Side-chain substitutions in a nanobody against a PLAT domain-containing protein

Target, a PLAT domain-containing protein: MAIEWSTHVNTDFYGQDGDYKDNTEKVEFKSGREIEYLKNSLPKKKHTVNLWLKDTGTAKVDGKTEFQHFLDWYETTAKSGTVPCNLTDIITGSGTKQYKVKVTGWTGLRHKEVSLELTEA

Starting nanobody, numbered sequentially along the chain: EVQLVESGGGLVQAGESLRLSCAASGSISDARVVGWYRQPPGKQREGVAAILDDGYPKYAESVKGRFAISKANAKNTVYLQMNSLRPEDTAVYYCKVNRDRKFYWGQGTQVTVSS

A model of the two together, with the target as the first chain:
């Protein structure tokens, strides 16, 4: 069952799009019909995005910064990226899609730029 | 719902400058990231520039040193200053804003750079 994003953490993903490979293949039958049945047996699309999180002592909620809330949610609720999460479709900007969220790193001190891979589930 | 209106596009010669504006129907001061994207003819939309809520800008490598992004929170407007334009900068330029766990695109403004 998909989980929800933390209510304490923004979802303002950013980054340069267009580095995704389409991992779907089309099979054309002799009749000219085309079926994407192999799509379900292939790796899902990955999206590399960034998230900008506050990590200053002046912006705590329930004793944690936004970055600390994110890490807690990621480790405990998202099971370090093994559980799909409901998010707005990051390509279309509308509707809900499920993504596994994987942290690949972060930089920064008072703010963290967190690098994520969002894999379509 | 947030409405975004881009303006400032047009036809220019290589080496000239344009300034694009993106007016938002609501406040953008809370947005962690506001960005500009472009779609060249026959190609996928690609990121150009973004501005973080602390004012720090991010740029695609192809535009670093030529483009500058800025934000005027009091006017709910994001700008893209485009200098030293090249024919490969020809595209429809879009702004993007995230709000209420959704994101919104403007309708775009055409930039055409002739050689």

All structures and outcomes here are a model's predictions, plausible but not checked by experiment.

The first round put tyrosine in place of Leu52 in the nanobody's CDR2, and it ranked worse than the starting design. Leucine had rested against the target's Trp52, whereas the variant could not be placed reliably on the target. Tyrosine's polar hydroxyl may have been poorly accommodated there. The starting design remained the parent, the best design so far and the basis for the next substitution.

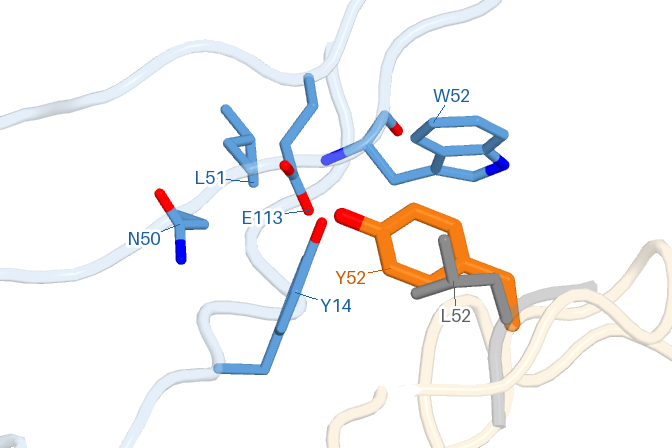
Tyrosine (new side chain, orange) in place of Leu52 (old, gray), overlaid on the parent's pose near target Tyr14, Trp52 and Glu113 (blue). The close-ups each come from a single predicted structure, whose polar contacts are dashed; the discussion ignores those that don't recur across predictions.

Glutamine in place of Asn98, in CDR3, was predicted to weaken binding. Asparagine had lain against the target's Asp12, and with glutamine the model settled on no clear arrangement. Both are amides, which suggested that the extra length was the difficulty. Asn98 stayed.

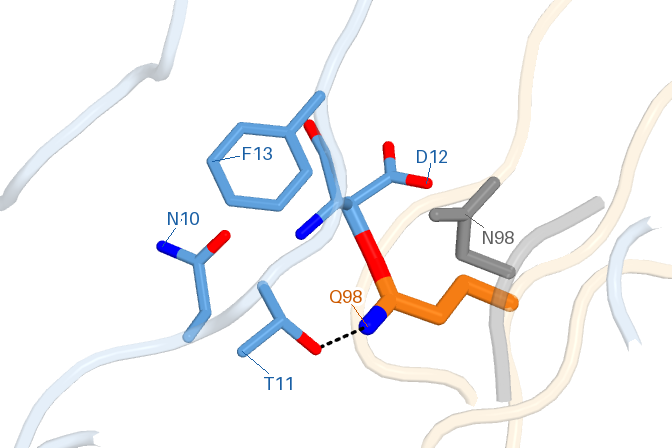
Glutamine in place of Asn98, with target Thr11, Asp12 and Phe13.

Glutamine in place of Tyr56, in CDR2, gave a predicted gain. Tyrosine had made no consistent contact, and glutamine only grazed the target's Trp52, but the nanobody shifted. Its Trp105 gained a hydrogen bond to the backbone of target Ile91, while its Arg101 lost contact with target Thr11 and a backbone hydrogen bond to target Thr88. The benefit probably came from this repositioning more than from glutamine's own contact. This variant became the parent.

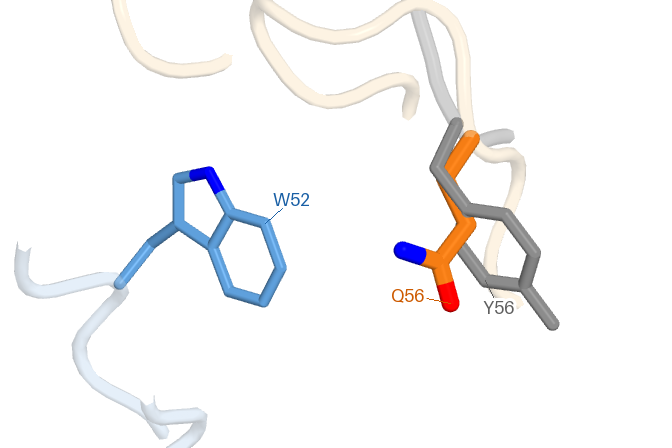
Glutamine in place of Tyr56, with target Trp52.

With leucine in place of Asn98, the design ranked far worse. The contact with the target's Asp12 gave way to an uncertain pose. Leucine is bulkier than asparagine and cannot hydrogen bond through its side chain, so it was probably an awkward neighbour for a carboxylate. It was dropped.

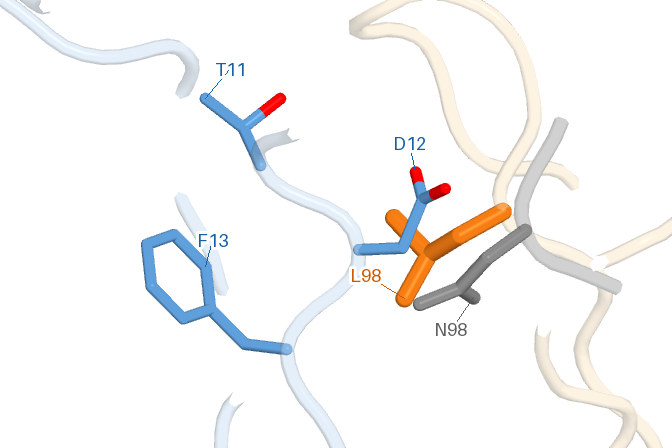
Leucine in place of Asn98, overlaid on the parent's pose near target Thr11, Asp12 and Phe13.

Lysine in place of Arg99, in CDR3, left predicted binding about the same. Arginine had no lasting contact, and lysine merely brushed the target's Asp12. Exchanging positive side chains at so peripheral a position apparently mattered little, and the parent was kept.

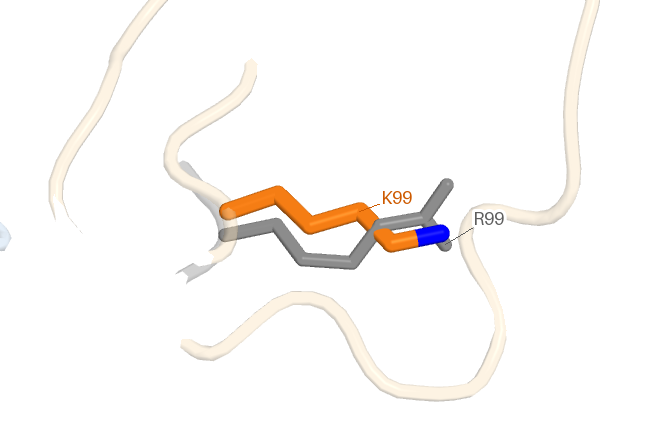
Lysine in place of Arg99, with no target residue close enough to draw.

Serine in place of Asp54, in CDR2, ranked level with the parent. Each only skimmed the target's Trp52, suggesting that the negative charge contributed little. The nanobody's Arg32 no longer sat near the like-charged target Lys54, but this brought no evident benefit, and serine was not adopted.

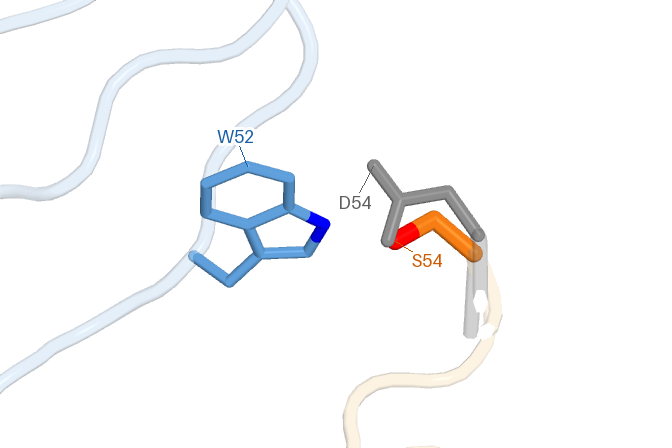
Serine in place of Asp54, with target Trp52.

A large predicted loss followed from histidine in place of Phe103, in CDR3. Phenylalanine had lain along the target loop from Asp89 to Gly93, including Ile90 and Ile91, while histidine yielded no dependable pose. Its smaller, more polar ring was probably a poor match for this partly hydrophobic stretch. Phe103 was retained.

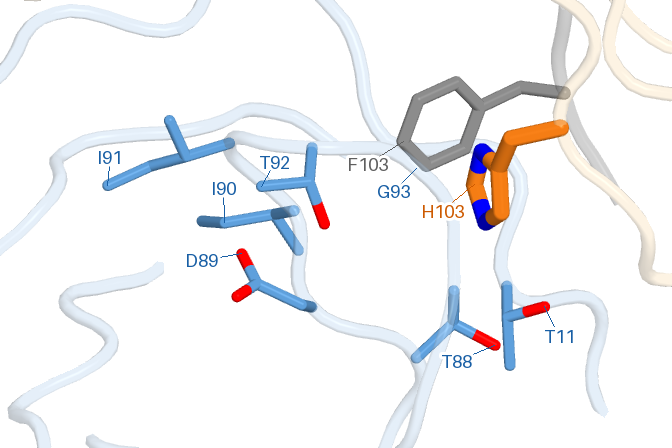
Histidine in place of Phe103, with target Thr11 and Thr88 through Gly93.

Threonine in place of Asp54 was predicted to strengthen binding. Where aspartate had scarcely reached the target's Trp52, threonine packed against both that residue and the target's His111. Since serine had not helped, the gain likely came from threonine's extra methyl group meeting these rings rather than from removal of the charge. The new parent carried Gln56 and Thr54.

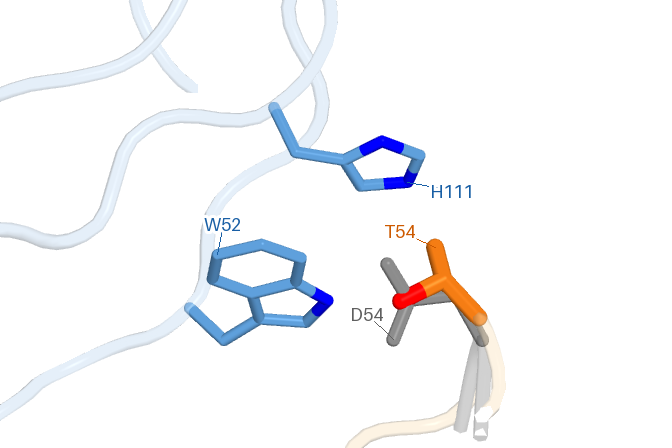
Threonine in place of Asp54, with target Trp52 and His111.

Phenylalanine in place of Tyr59, in CDR2, made no appreciable difference to the ranking. Either ring made only glancing contact with the target's Tyr20, so the hydroxyl seemed unimportant to the interface. The parent stood.

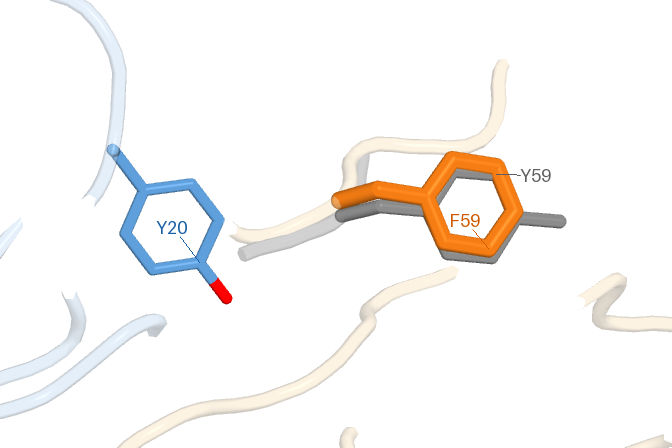
Phenylalanine in place of Tyr59, with target Tyr20.

Aspartate in place of Val33, in CDR1, was predicted to weaken binding sharply. Valine had nestled against the target's Asp12 and Tyr14, but the variant found no convincing position. Aspartate presumably removed nonpolar contact with the tyrosine ring and set one negative charge beside another. It was discarded.

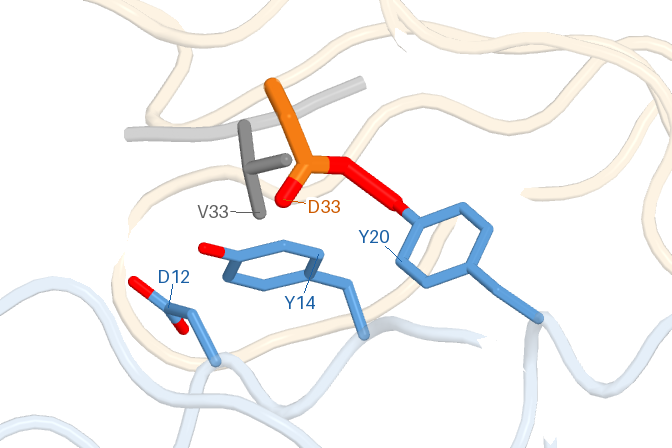
Aspartate in place of Val33, with target Asp12, Tyr14 and Tyr20.

Tyrosine in place of Arg32, also in CDR1, ranked worse. Arginine had packed against the target's Asn10, Asp12 and Trp52, hydrogen bonded to the backbone of that tryptophan and formed a salt bridge with target Glu66, despite lying near target Lys54. Tyrosine kept the packing and extended it to Lys54 and Glu66, but lost the bond to the backbone and offered Glu66 a hydrogen bond instead of a salt bridge. Elsewhere, the nanobody's Val33, Thr54 and Trp105 lost their links to target Asp12, Trp52 and Ile91, respectively. Broader packing apparently could not replace charge pairing, and Arg32 stayed.

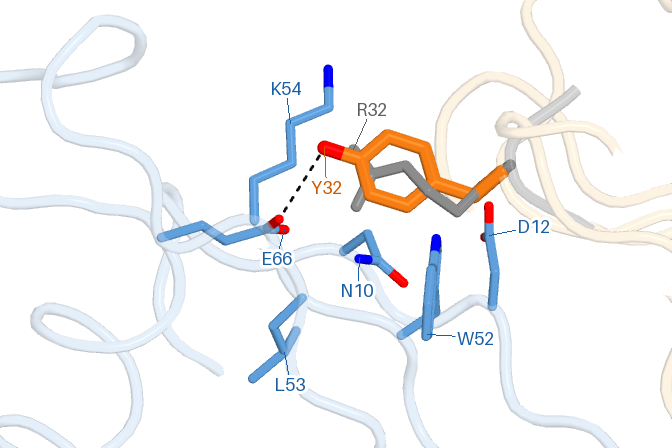
Tyrosine in place of Arg32, with target Asn10, Asp12, Trp52, Lys54 and Glu66.

Histidine in place of Phe103, now tried on the Thr54 parent, produced a predicted loss. This time a pose emerged. Histidine hydrogen bonded to the backbone of the target's Thr11 and still touched Gly93, but gave up phenylalanine's packing on Ile90, Ile91 and Thr92. The nanobody's Glu61 gained a backbone hydrogen bond to target Asp19, while its Val33 and Trp105 lost their links to target Asp12 and Ile91. The new polar contacts seemed not to repay the lost hydrophobic cover, so the parent was unchanged.

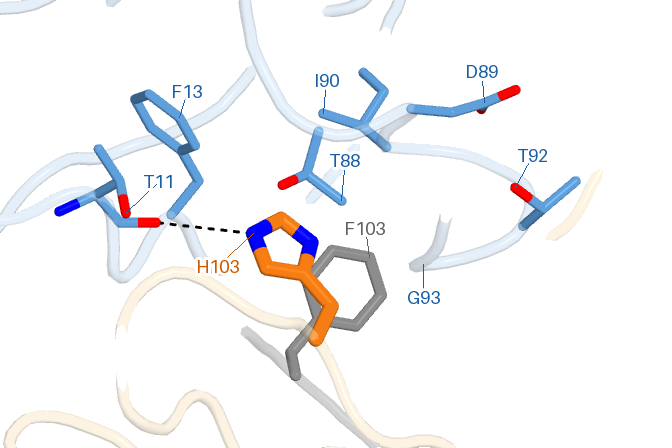
Histidine in place of Phe103, with target Thr11, Ile90, Thr92 and Gly93.

Glycine in place of Asn98 was roughly neutral for predicted binding. Contact with the target's Asp12 became faint, and the nanobody's Val33 also lost its packing there. Taken with glutamine and leucine, this suggested a cramped site that tolerated losing its side chain better than gaining bulk. Asn98 was kept.

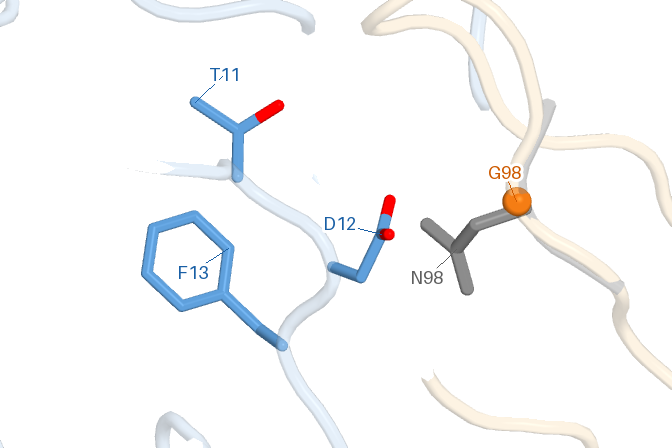
Glycine in place of Asn98, with target Thr11, Asp12 and Phe13.

Aspartate in place of Arg32 ranked far below the parent. Arginine's contacts, including the salt bridge to the target's Glu66, were replaced by no trustworthy pose. A short, negative side chain between the target's Asp12 and Glu66 would likely be repelled, even with its Lys54 nearby. The substitution was rejected.

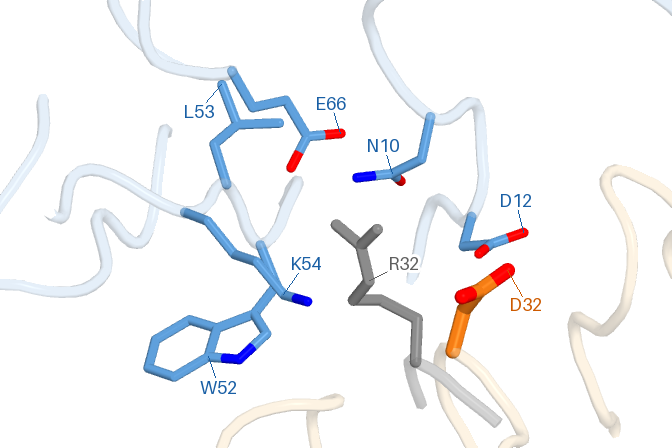
Aspartate in place of Arg32, overlaid on the parent's pose near target Asp12, Trp52, Lys54 and Glu66.

Tryptophan in place of Leu52 brought a large predicted loss. In this parent, leucine packed against both Tyr14 and Trp52 of the target, and the variant could not be docked with confidence. The fused rings were perhaps too large for that space. Leucine remained.

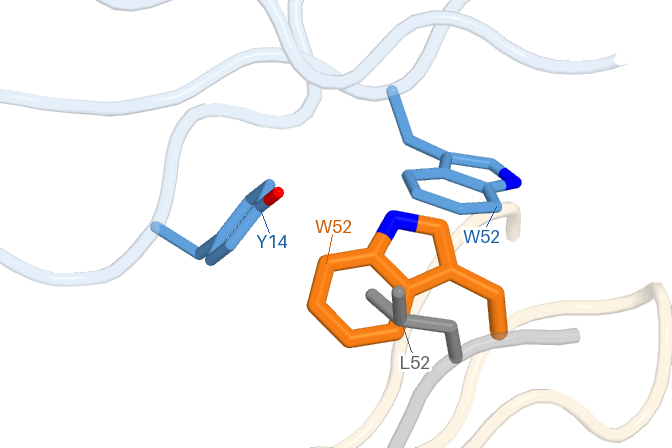
Tryptophan in place of Leu52, with target Tyr14 and Trp52.

With asparagine in place of Leu52, predicted binding was much weaker. Asparagine still met the target's Trp52 but no longer its Tyr14. The nanobody's Gln56 gained packing on that tryptophan, while its Arg32 and Thr54 lost theirs and its Asp53 lost a hydrogen bond to it. Asparagine resembles leucine in shape, so polarity was the probable fault. It was not carried forward.

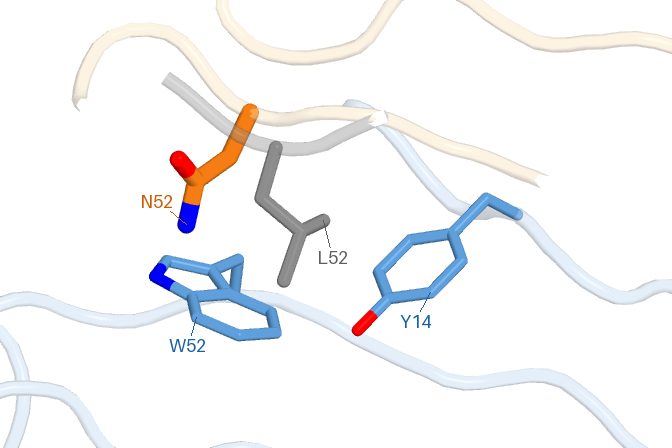
Asparagine in place of Leu52, with target Tyr14 and Trp52.

Methionine in place of Thr54 ranked worse. It kept threonine's contact with the target's His111 but not with its Trp52, which also lost packing from the nanobody's Arg32 and the hydrogen bond from its Asp53. A new salt bridge between Arg32 and target Asp12 did not make up the difference. The long, flexible chain seemingly fitted less well than compact threonine, which stayed.

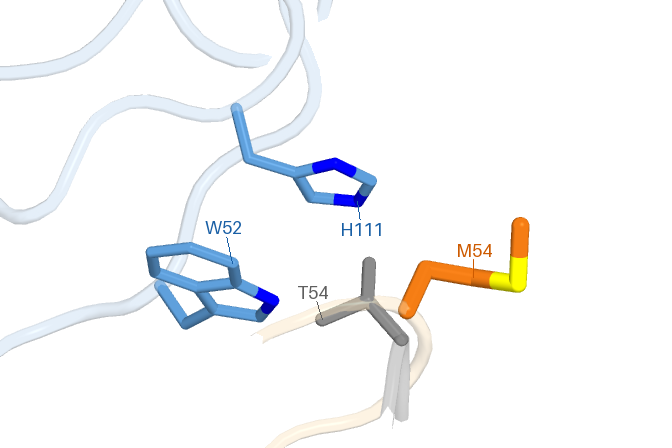
Methionine in place of Thr54, with target Trp52 and His111.

Glycine in place of Leu52 was predicted to weaken binding greatly. With no side chain to meet the target's Tyr14 and Trp52, the model found no well-defined complex. This site evidently needed filling, and the parent was retained.

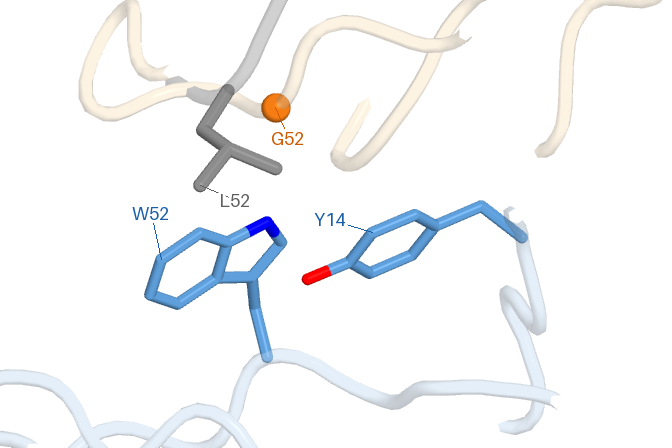
Glycine in place of Leu52, with target Tyr14 and Trp52.

Phenylalanine in place of Leu52 was predicted to strengthen binding. Like leucine, it packed against the target's Tyr14 and Trp52. The nanobody's Arg32 lost its hydrogen bond to the backbone of target Trp52 and gained one from its own backbone to target Asp12. In the framework, Tyr37 moved its packing from target Gln16 to Tyr20, and Gly47 switched its backbone pairing from target Gln16 to Asp19. A flat, nonpolar ring plausibly suited the aromatic neighbours without tryptophan's bulk or tyrosine's hydroxyl, although tyrosine had been tried on an earlier parent. Phe52 was adopted.

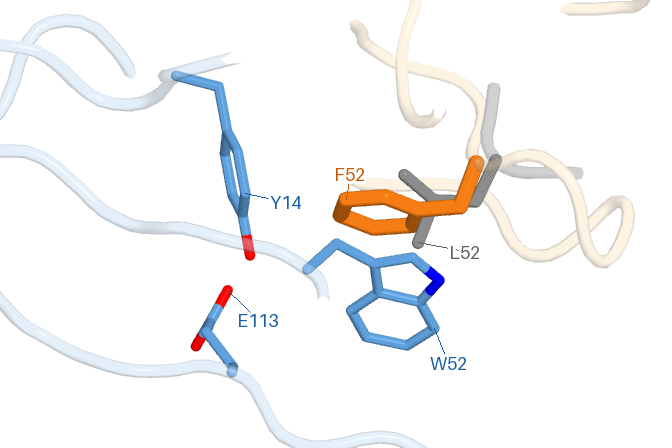
Phenylalanine in place of Leu52, with target Tyr14, Trp52 and Glu113.

The best design overall combined Phe52, Thr54 and Gln56, all in CDR2. It ranked far better than the starting nanobody and had a confidently predicted interface.

Final nanobody: EVQLVESGGGLVQAGESLRLSCAASGSISDARVVGWYRQPPGKQREGVAAIFDTGQPKYAESVKGRFAISKANAKNTVYLQMNSLRPEDTAVYYCKVNRDRKFYWGQGTQVTVSS

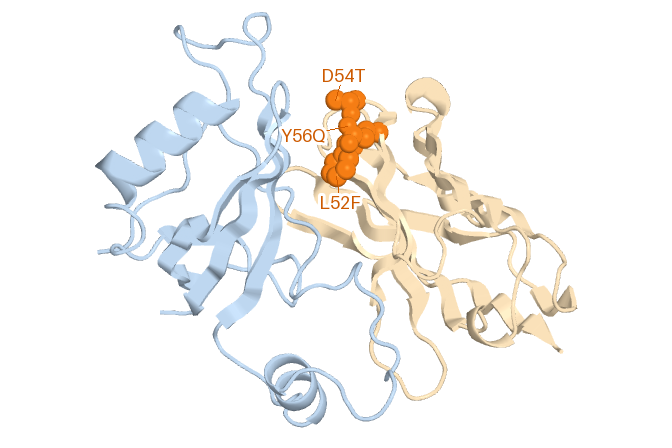
The whole final complex, with the target in pale blue, the nanobody in pale orange and side chains that differ from the start as orange spheres.

The predictions favored a binder that closely covered the target's aromatic residues. Nanobody position 52 needed a hydrophobic side chain of moderate size against target Tyr14 and Trp52, with phenylalanine best and leucine next. Position 54 favored compact threonine, which ended up against target His111, and position 56 favored glutamine over tyrosine beside target Trp52. Val33 supplied nonpolar contact with target Asp12 and Tyr14, and Phe103 covered the target loop around Ile90. Among charged residues, the predictions favored arginine at position 32, paired with target Glu66. The nanobody's Lys58 also formed a salt bridge with target Glu113, but was never varied.

The modelled interface disfavored negative charge at nanobody positions 32 and 33, extra bulk at 98, a long side chain at 54, a more polar ring at 103, and anything polar, oversized or too small at 52. Conservative changes at the peripheral positions 59 and 99 made little predicted difference.